# Editing a nanobody against a polyketide cyclase

The target is a polyketide cyclase from Phytoactinopolyspora.

Target sequence: MRSRAFRLRTRWLIDDERQRCWEFLTAPGQRWRDWWPRLQEIHVDRADDLVGSEARCVWRSPIGYRVRTDLKLVDVVAEKRVELSVRGDVTGGAVVEFAAGSSGGTLIDVALELTPAARWMRLTTPVLRPLFMFGHRVVMRGGERGMNAVLVGRRAVD

Starting nanobody, numbered sequentially along the chain: EVQLQASGGGLVQAGGSLRLSCAASGSRILRSSWAWYRQSPGKERELVAKSKFGKTDYADSVKGRFTISNDAAKNTVDLQMNSLKPEDTAVYYCNAQVWNLRSPDPDPDDVWGQGTQVTVSS

In silico complex, binder last:
Amino acid sequence: MRSRAFRLRTRWLIDDERQRCWEFLTAPGQRWRDWWPRLQEIHVDRADDLVGSEARCVWRSPIGYRVRTDLKLVDVVAEKRVELSVRGDVTGGAVVEFAAGSSGGTLIDVALELTPAARWMRLTTPVLRPLFMFGHRVVMRGGERGMNAVLVGRRAVD
Amino acid sequence: EVQLQASGGGLVQAGGSLRLSCAASGSRILRSSWAWYRQSPGKERELVAKSKFGKTDYADSVKGRFTISNDAAKNTVDLQMNSLKPEDTAVYYCNAQVWNLRSPDPDPDDVWGQGTQVTVSS
Repeated sequence: MRSRAFRLRTRWLIDDERQRCWEFLTAPGQRWRDWWPRLQEIHVDRADDLVGSEARCVWRSPIGYRVRTDLKLVDVVAEKRVELSVRGDVTGGAVVEFAAGSSGGTLIDVALELTPAARWMRLTTPVLRPLFMFGHRVVMRGGERGMNAVLVGRRAVD
Repeated sequence: EVQLQASGGGLVQAGGSLRLSCAASGSRILRSSWAWYRQSPGKERELVAKSKFGKTDYADSVKGRFTISNDAAKNTVDLQMNSLKPEDTAVYYCNAQVWNLRSPDPDPDDVWGQGTQVTVSS
């Protein structure tokens, strides 16, 4: 039985300018686990020009289940847009757009489309769909808070 | 409002080539996929090519002859059609799935361009 796709929108409000947000998220050697609380494991294979870069991630939900995702950058418009493909326990992708917000901050908009692929997820999604959606929201809120905390902390030391 | 504008159709001899182009415009949009469909008289609209998250799919009848490509910076998608056959004659439509950032709707909209006629003569 085919599981219905998860279609999710997330907006991050980051208290820093767009160029710095871009540089942060695309930094070589970025220490993702230092600031993104639900990211349990990550292994990055960076391509020279970004497109084709891969990240193998394990995410831990707030209730304990783990989701493996293999992310690949498939298109990049510097400081404006990133497109990702996703494989692993889920398949699909995401589009990420960066825009200037009011007061000098940055809006990072994510549109995500993922279909369960792992058997455990496909079999449980008809019942557990709201739980998976909640877990995603917790993971993404943690990322927003973590990124803000790092960027604000860097300016305070400047 | 998101709008799609298609161009590049026309008349061509069998064995020839055409390149269709489609541009998206609108305030603050996120796009998840591009597609080209075609419709011959008396037939249902059929998928020709689709590009979504870096993956491309083609109808069997065009595989190896048509190539879909997109330019994220220009917000365009093209369909390069080579080795055209009379059976490729149809009205071609571009389609995109888009999120309007000003809308709270979590589901993307399907947006369609105007058709462009491609005619392949023997």

All structures and binding effects described here are computed predictions, not experimental findings.

## Around binder Phe53 in CDR2

Trial 1 makes Phe53→Glu/Leu101→Tyr in the starting design. Binder Phe53 lies against target Glu83, Ser85, Gly92, Gly93, Ala94 and Glu113, with a backbone hydrogen bond to Glu83, while binder Leu101 in CDR3 rests on target Asp109. With these edits, predicted affinity falls sharply. No reliable bound pose emerges, so new contacts cannot be assigned, but a carboxylate plausibly sits badly between the target's glutamates.

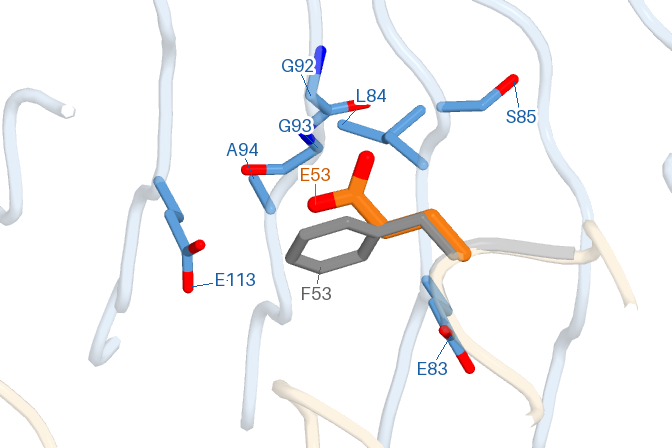
Phe53→Glu overlaid on the earlier pose, with the old side chain gray, the new one orange, and target residues including Glu83, Gly93 and Glu113 blue. Each close-up shows one of several predicted models, with close polar atoms joined by dashes; the discussion ignores those that don't recur across predictions.

Trial 2 makes Phe53→Arg/Pro108→Tyr, replacing the same ring and a CDR3 proline that leans on target Arg7. Placed in the starting design, the pair shifts predicted binding very unfavorably. The binder's position is again uncertain. Arginine complements the nearby target acids in charge, but it may be a poor substitute for the ring's packing.

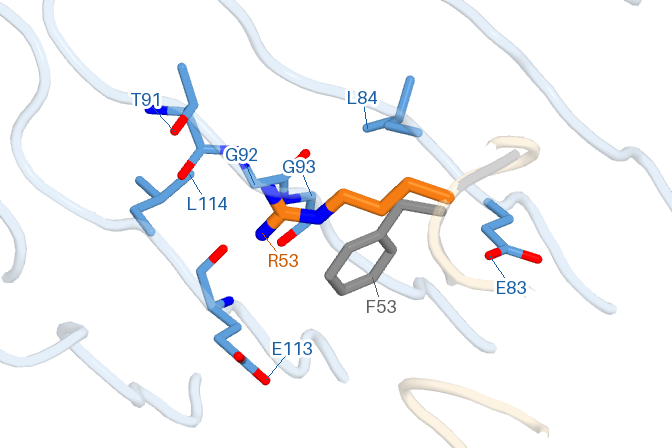
Phe53→Arg overlaid on the earlier pose, near target Glu83, Gly92, Gly93 and Glu113.

Trial 3 makes Ser32→Ala/Phe53→Ile. Binder Ser32, in CDR1, only grazes target Glu83 and Val95. With both in place, the binder is predicted to fall far short of the starting design, and it has no dependable pose. Hydrophobicity alone may not suffice at position 53, since a branched side chain cannot lie over glycines as a flat ring can.

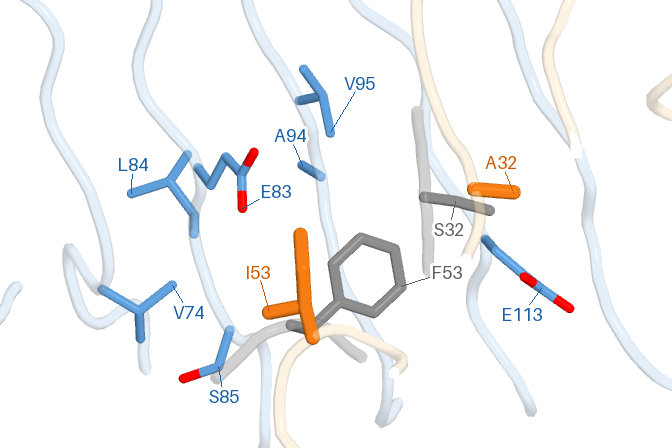
Ser32→Ala/Phe53→Ile, with target residues including Glu83, Ala94, Val95 and Glu113.

## The CDR1 and CDR2 surface

Trial 4 assesses Leu30→Lys/Arg31→Tyr in CDR1. Binder Leu30 sits against target Glu97, Asp109 and Ala111, and binder Arg31 is close to the like charge of target Arg81. The variant underperforms the starting design in predicted binding. Neither new residue keeps a consistent contact, and binder Trp99 leaves target Arg9 while binder Pro106 settles on target Arg7. Lost packing probably outweighs any relief of repulsion, and the lysine finds no lasting salt bridge despite the acids nearby.

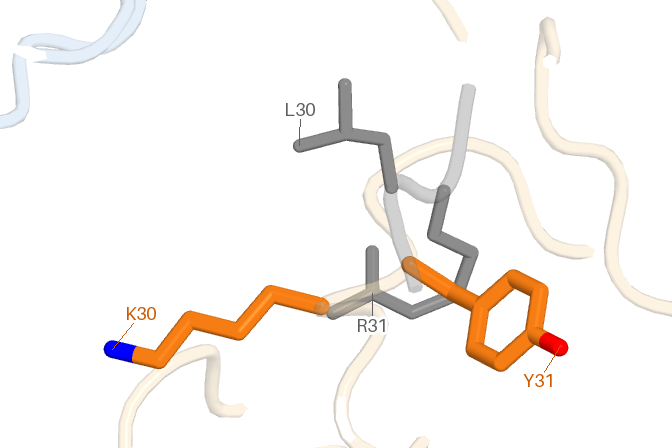
Leu30→Lys/Arg31→Tyr, with the old binder overlaid on the new pose and no target residue near enough to draw.

Trial 5 makes Phe53→Lys/Pro106→Tyr, changing the CDR2 ring and a CDR3 proline that brushes target Arg7 and Arg9. With these edits, computed affinity drops steeply. The complex cannot be placed with confidence. As with arginine, a flexible cation at position 53 may fail to replace a broad nonpolar face.

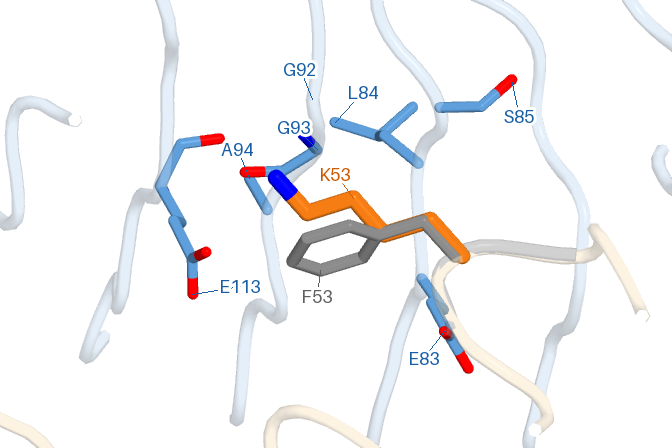
Phe53→Lys overlaid on the earlier pose, near target Glu83, Ser85, Gly93 and Glu113.

Trial 6 makes Phe53→Asn/Gly54→Val. Binder Gly54, next to the ring, has only marginal contact with target Val74 and Glu83. Introduced into the starting design, the pair moves predicted binding strongly in the unfavorable direction, leaving no well-defined pose. Asparagine offers less packing surface, and valine may restrict the loop's backbone.

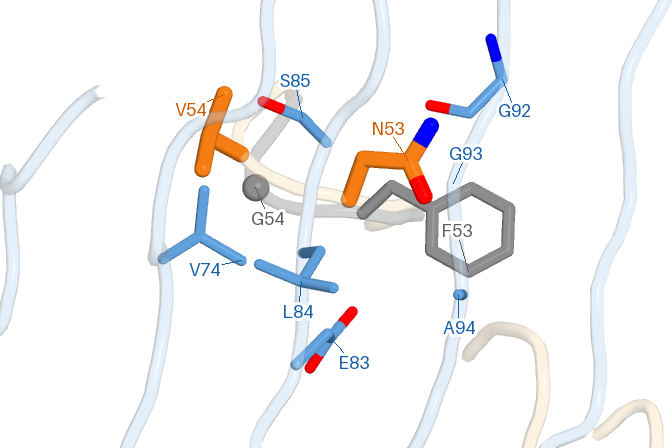
Phe53→Asn/Gly54→Val overlaid on the earlier pose, near target Val74, Glu83, Ser85 and Gly93.

Trial 7 makes Arg31→Thr/Lys52→Pro. Binder Arg31 neighbors target Arg81, while binder Lys52 in CDR2 forms a salt bridge with target Glu113 and lies near target Arg7. With these in place, the binder is expected to underperform the starting design by a wide margin. Its placement is unresolved. Proline cannot form the salt bridge and may distort the backbone beside binder Phe53, though the threonine could also contribute.

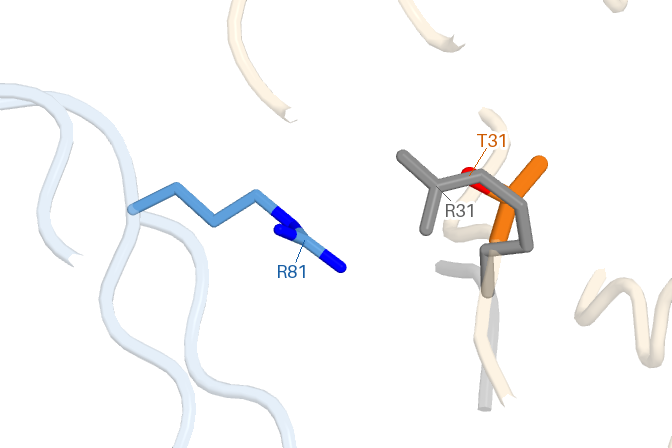
Arg31→Thr beside target Arg81.

## CDR3 and CDR1 along the target's strands

Trial 8 assesses Leu30→Ile/Asn100→Tyr, still in the starting design. Binder Leu30 contacts target Glu97, Asp109 and Ala111, whereas binder Asn100 in CDR3 hardly reaches target Arg9. The variant outperforms the starting design in predicted binding and becomes the best design so far. Ile30 rests on target Val95, Glu97 and Asp109, and Tyr100 makes a backbone hydrogen bond to target Arg9. Binder Arg31 and Leu101 gain backbone hydrogen bonds to target Arg81 and Arg11, respectively, and binder Arg28 is no longer close to target Arg11. Both loops seem to seat better, although neither edit can be credited alone.

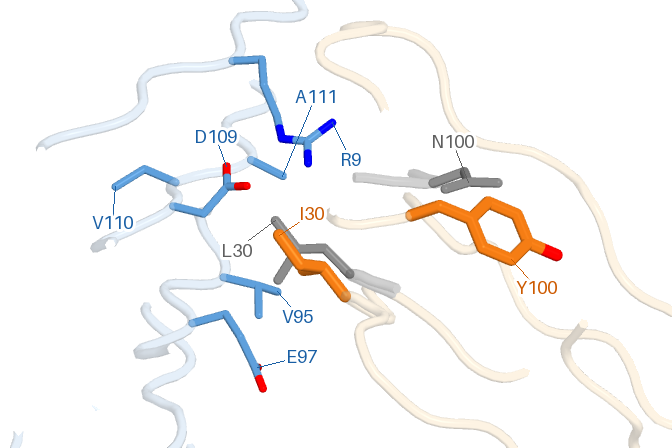
Leu30→Ile/Asn100→Tyr, with target residues including Arg9, Val95, Glu97 and Asp109.

Trial 9 makes Gln97→Arg/Tyr100→Asn in CDR3. Binder Gln97 lightly touches target Arg7, and binder Tyr100 holds its backbone bond to target Arg9. With these edits, modelled affinity falls far below that of the best design so far. Asn100 keeps the bond, but Arg97 brings positive charge close to target Arg7. Binder Ile30 comes off target Asp109, and the backbone bonds of binder Arg31 and Leu101 disappear. Repulsion may shift the loops, though its effect cannot be separated from the loss of tyrosine.

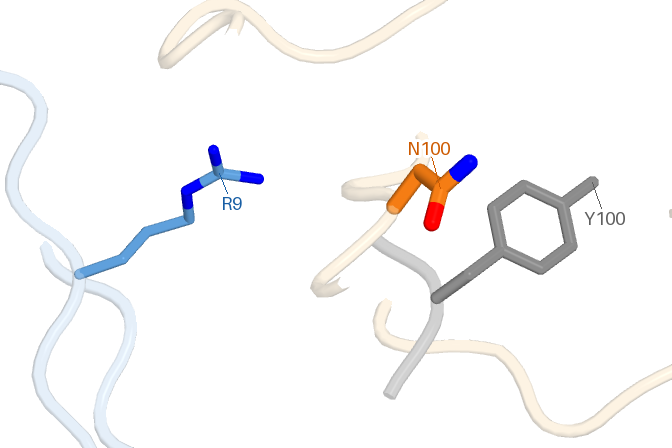
Tyr100→Asn beside target Arg9.

Trial 10 makes Ser103→Thr/Pro104→Gly in CDR3. Binder Ser103 has a backbone hydrogen bond to target Arg9, and binder Pro104 skims target Arg9 and Arg11. Placed in the best design so far, the pair favorably shifts predicted binding and is carried forward. Thr103 retains the bond, and Gly104 makes little contact. Elsewhere, binder Ile30 gains packing on target Ala111, and binder Pro106 on target Arg7. A freer backbone at position 104 may let the loop settle, perhaps helped by threonine's preference for extended conformations.

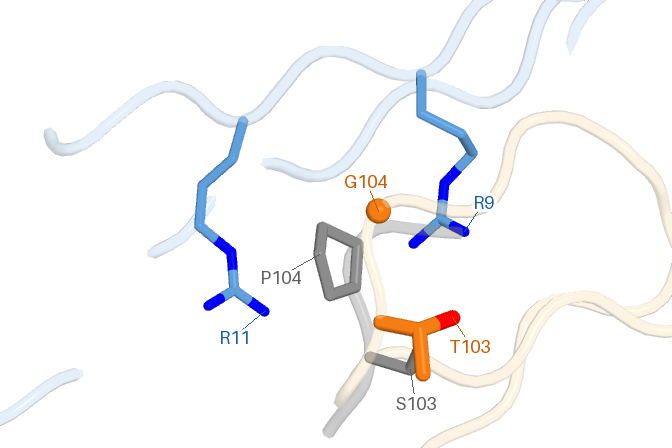
Ser103→Thr/Pro104→Gly beside target Arg9 and Arg11.

Trial 11 makes Arg31→Asn/Leu101→Ser. Binder Arg31 has a backbone bond to target Arg81 despite their like charges, and binder Leu101 lies on target Asp109. With these in place, the binder is predicted to trail the best design so far by a large margin. Asn31 only brushes target Arg81 and Val95, Ser101 scarcely meets target Arg9 and Arg11, and binder Thr103 loses its bond to Arg9. The missing backbone hydrogen bonds are a plausible cause.

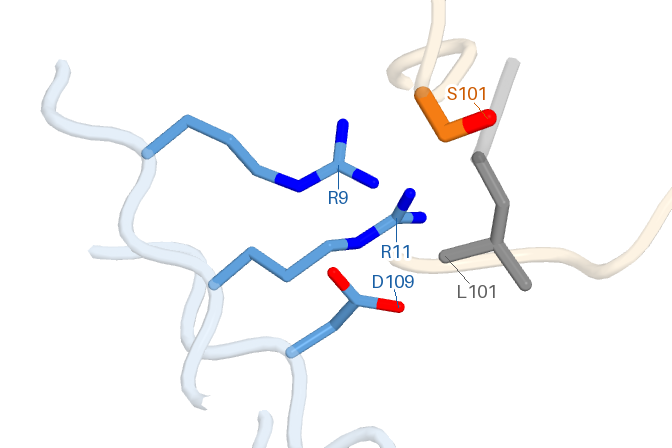
Leu101→Ser, with target Arg9, Arg11 and Asp109.

Trial 12 assesses Leu101→Met/Asp105→Gln. These CDR3 residues supply packing on target Asp109 and a backbone hydrogen bond to target Arg9, respectively. In computed binding, the variant greatly underperforms the best design so far. Both new residues preserve those contacts, but binder Thr103 again loses its bond to Arg9, and binder Trp99 replaces Pro106 against target Arg7. Removing a negative charge near the target's arginines may unsettle the loop, although the contacts do not fully explain so large a loss.

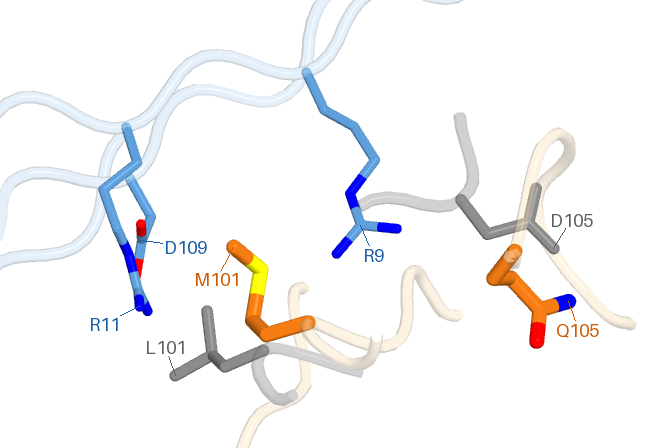
Leu101→Met/Asp105→Gln, with target Arg9, Arg11 and Asp109.

## Packing across the binder's loops

Trial 13 makes Phe53→Leu/Trp99→Leu. Binder Phe53 covers the patch around target Gly92 to Ala94, and binder Trp99 in CDR3 lies against target Arg9 and Ala111. With these edits, predicted affinity falls steeply from that of the best design so far. No trustworthy pose remains, suggesting that leucine cannot supply the broad surface of one or both aromatic side chains.

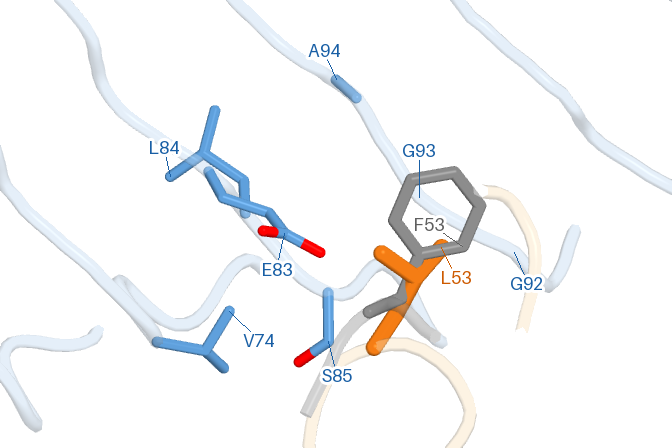
Phe53→Leu, with target residues including Glu83, Gly92, Gly93 and Ala94.

Trial 14 makes Ser32→Ile/Leu101→Pro. Binder Ser32 is in faint contact with target Glu83 and Val95, and binder Leu101 rests on target Asp109. Added to the best design so far, the pair shifts predicted binding favorably and is kept. Ile32 lightly touches target Glu83, Val95 and Ala111, and Pro101 only grazes target Arg9, Arg11 and Asp109. Binder Arg28 recovers a salt bridge with Asp109 that it had at the start, while binder Ile30 loses its packing on Ala111. The edited residues' contacts do not explain the gain, which may come from stiffer loops. Leucine's packing at position 101 appears dispensable.

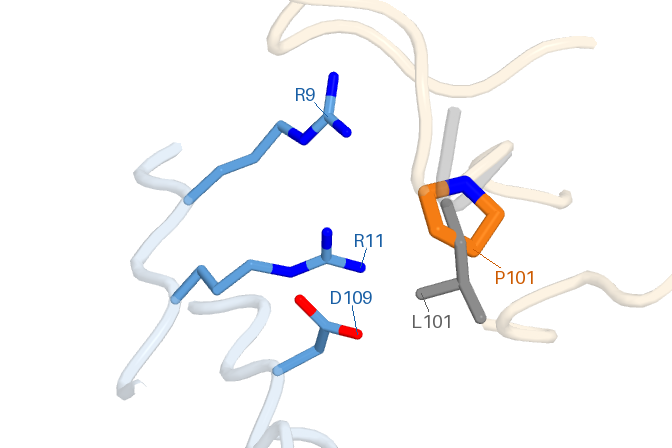
Leu101→Pro, with target Arg9, Arg11 and Asp109.

Trial 15 makes Phe53→Gly/Pro101→Arg. Binder Phe53 still occupies the patch between target Glu83 and Glu113, and binder Pro101 sits loosely by target Arg9, Arg11 and Asp109. With both in place, the binder is expected to bind far more weakly than the best design so far, and its pose is undetermined. Glycine removes the ring's packing entirely, and Arg101 may be repelled by the target's arginines.

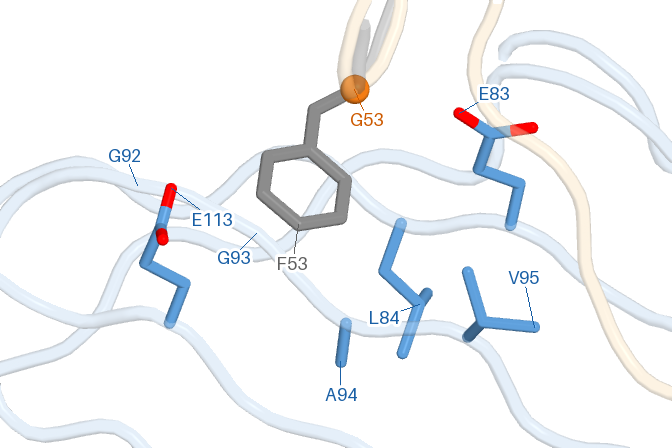
Phe53→Gly overlaid on the earlier pose, near target Glu83, Gly93, Ala94 and Glu113.

## The interface as a whole

The best design overall comes from trial 14 and carries Leu30→Ile/Ser32→Ile/Asn100→Tyr/Leu101→Pro/Ser103→Thr/Pro104→Gly. It is predicted to bind far better than the starting design, and its interface is modelled with confidence.

Final sequence: EVQLQASGGGLVQAGGSLRLSCAASGSRIIRISWAWYRQSPGKERELVAKSKFGKTDYADSVKGRFTISNDAAKNTVDLQMNSLKPEDTAVYYCNAQVWYPRTGDPDPDDVWGQGTQVTVSS

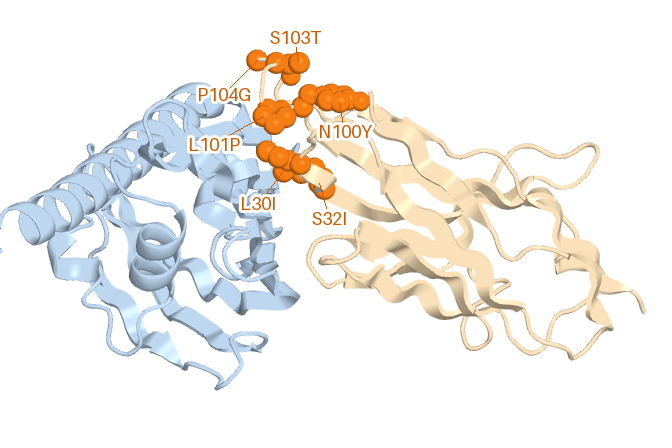
The final complex, with the target pale blue, the binder pale orange and the side chains that differ from the start shown as orange spheres.

In CDR2, the predictions favor a flat aromatic ring at binder position 53, over target Gly92, Gly93 and Ala94, with binder Lys52 paired to target Glu113. Every charged, polar, aliphatic or glycine replacement of Phe53 accompanies a large predicted loss. The pattern is consistent, although each replacement comes with a second edit and no other aromatic is tried.

In CDR1, they favor an aliphatic residue at position 30 against target Val95, Glu97 and Asp109, with binder Arg28 forming salt bridges to both acids. Binder Arg31 keeps its backbone bond to target Arg81, and no variant that removes this like-charge pair is predicted to improve.

In CDR3, they favor a loop that follows the target's arginine-rich strand. Binder Trp99 lies on target Arg9 and Ala111, binder Tyr100 and Thr103 make backbone bonds to Arg9, and binder Asp107 and Pro108 meet target Arg7 through a salt bridge and packing, respectively. Binder Pro101 and Gly104, like Ile32 in CDR1, may contribute mainly through loop shape. Within the limits of paired edits, the predictions argue against removing the interface aromatics, placing proline at position 52, making CDR3 more positive near the target's arginines, or disturbing the backbone bonds to target Arg9 and Arg81.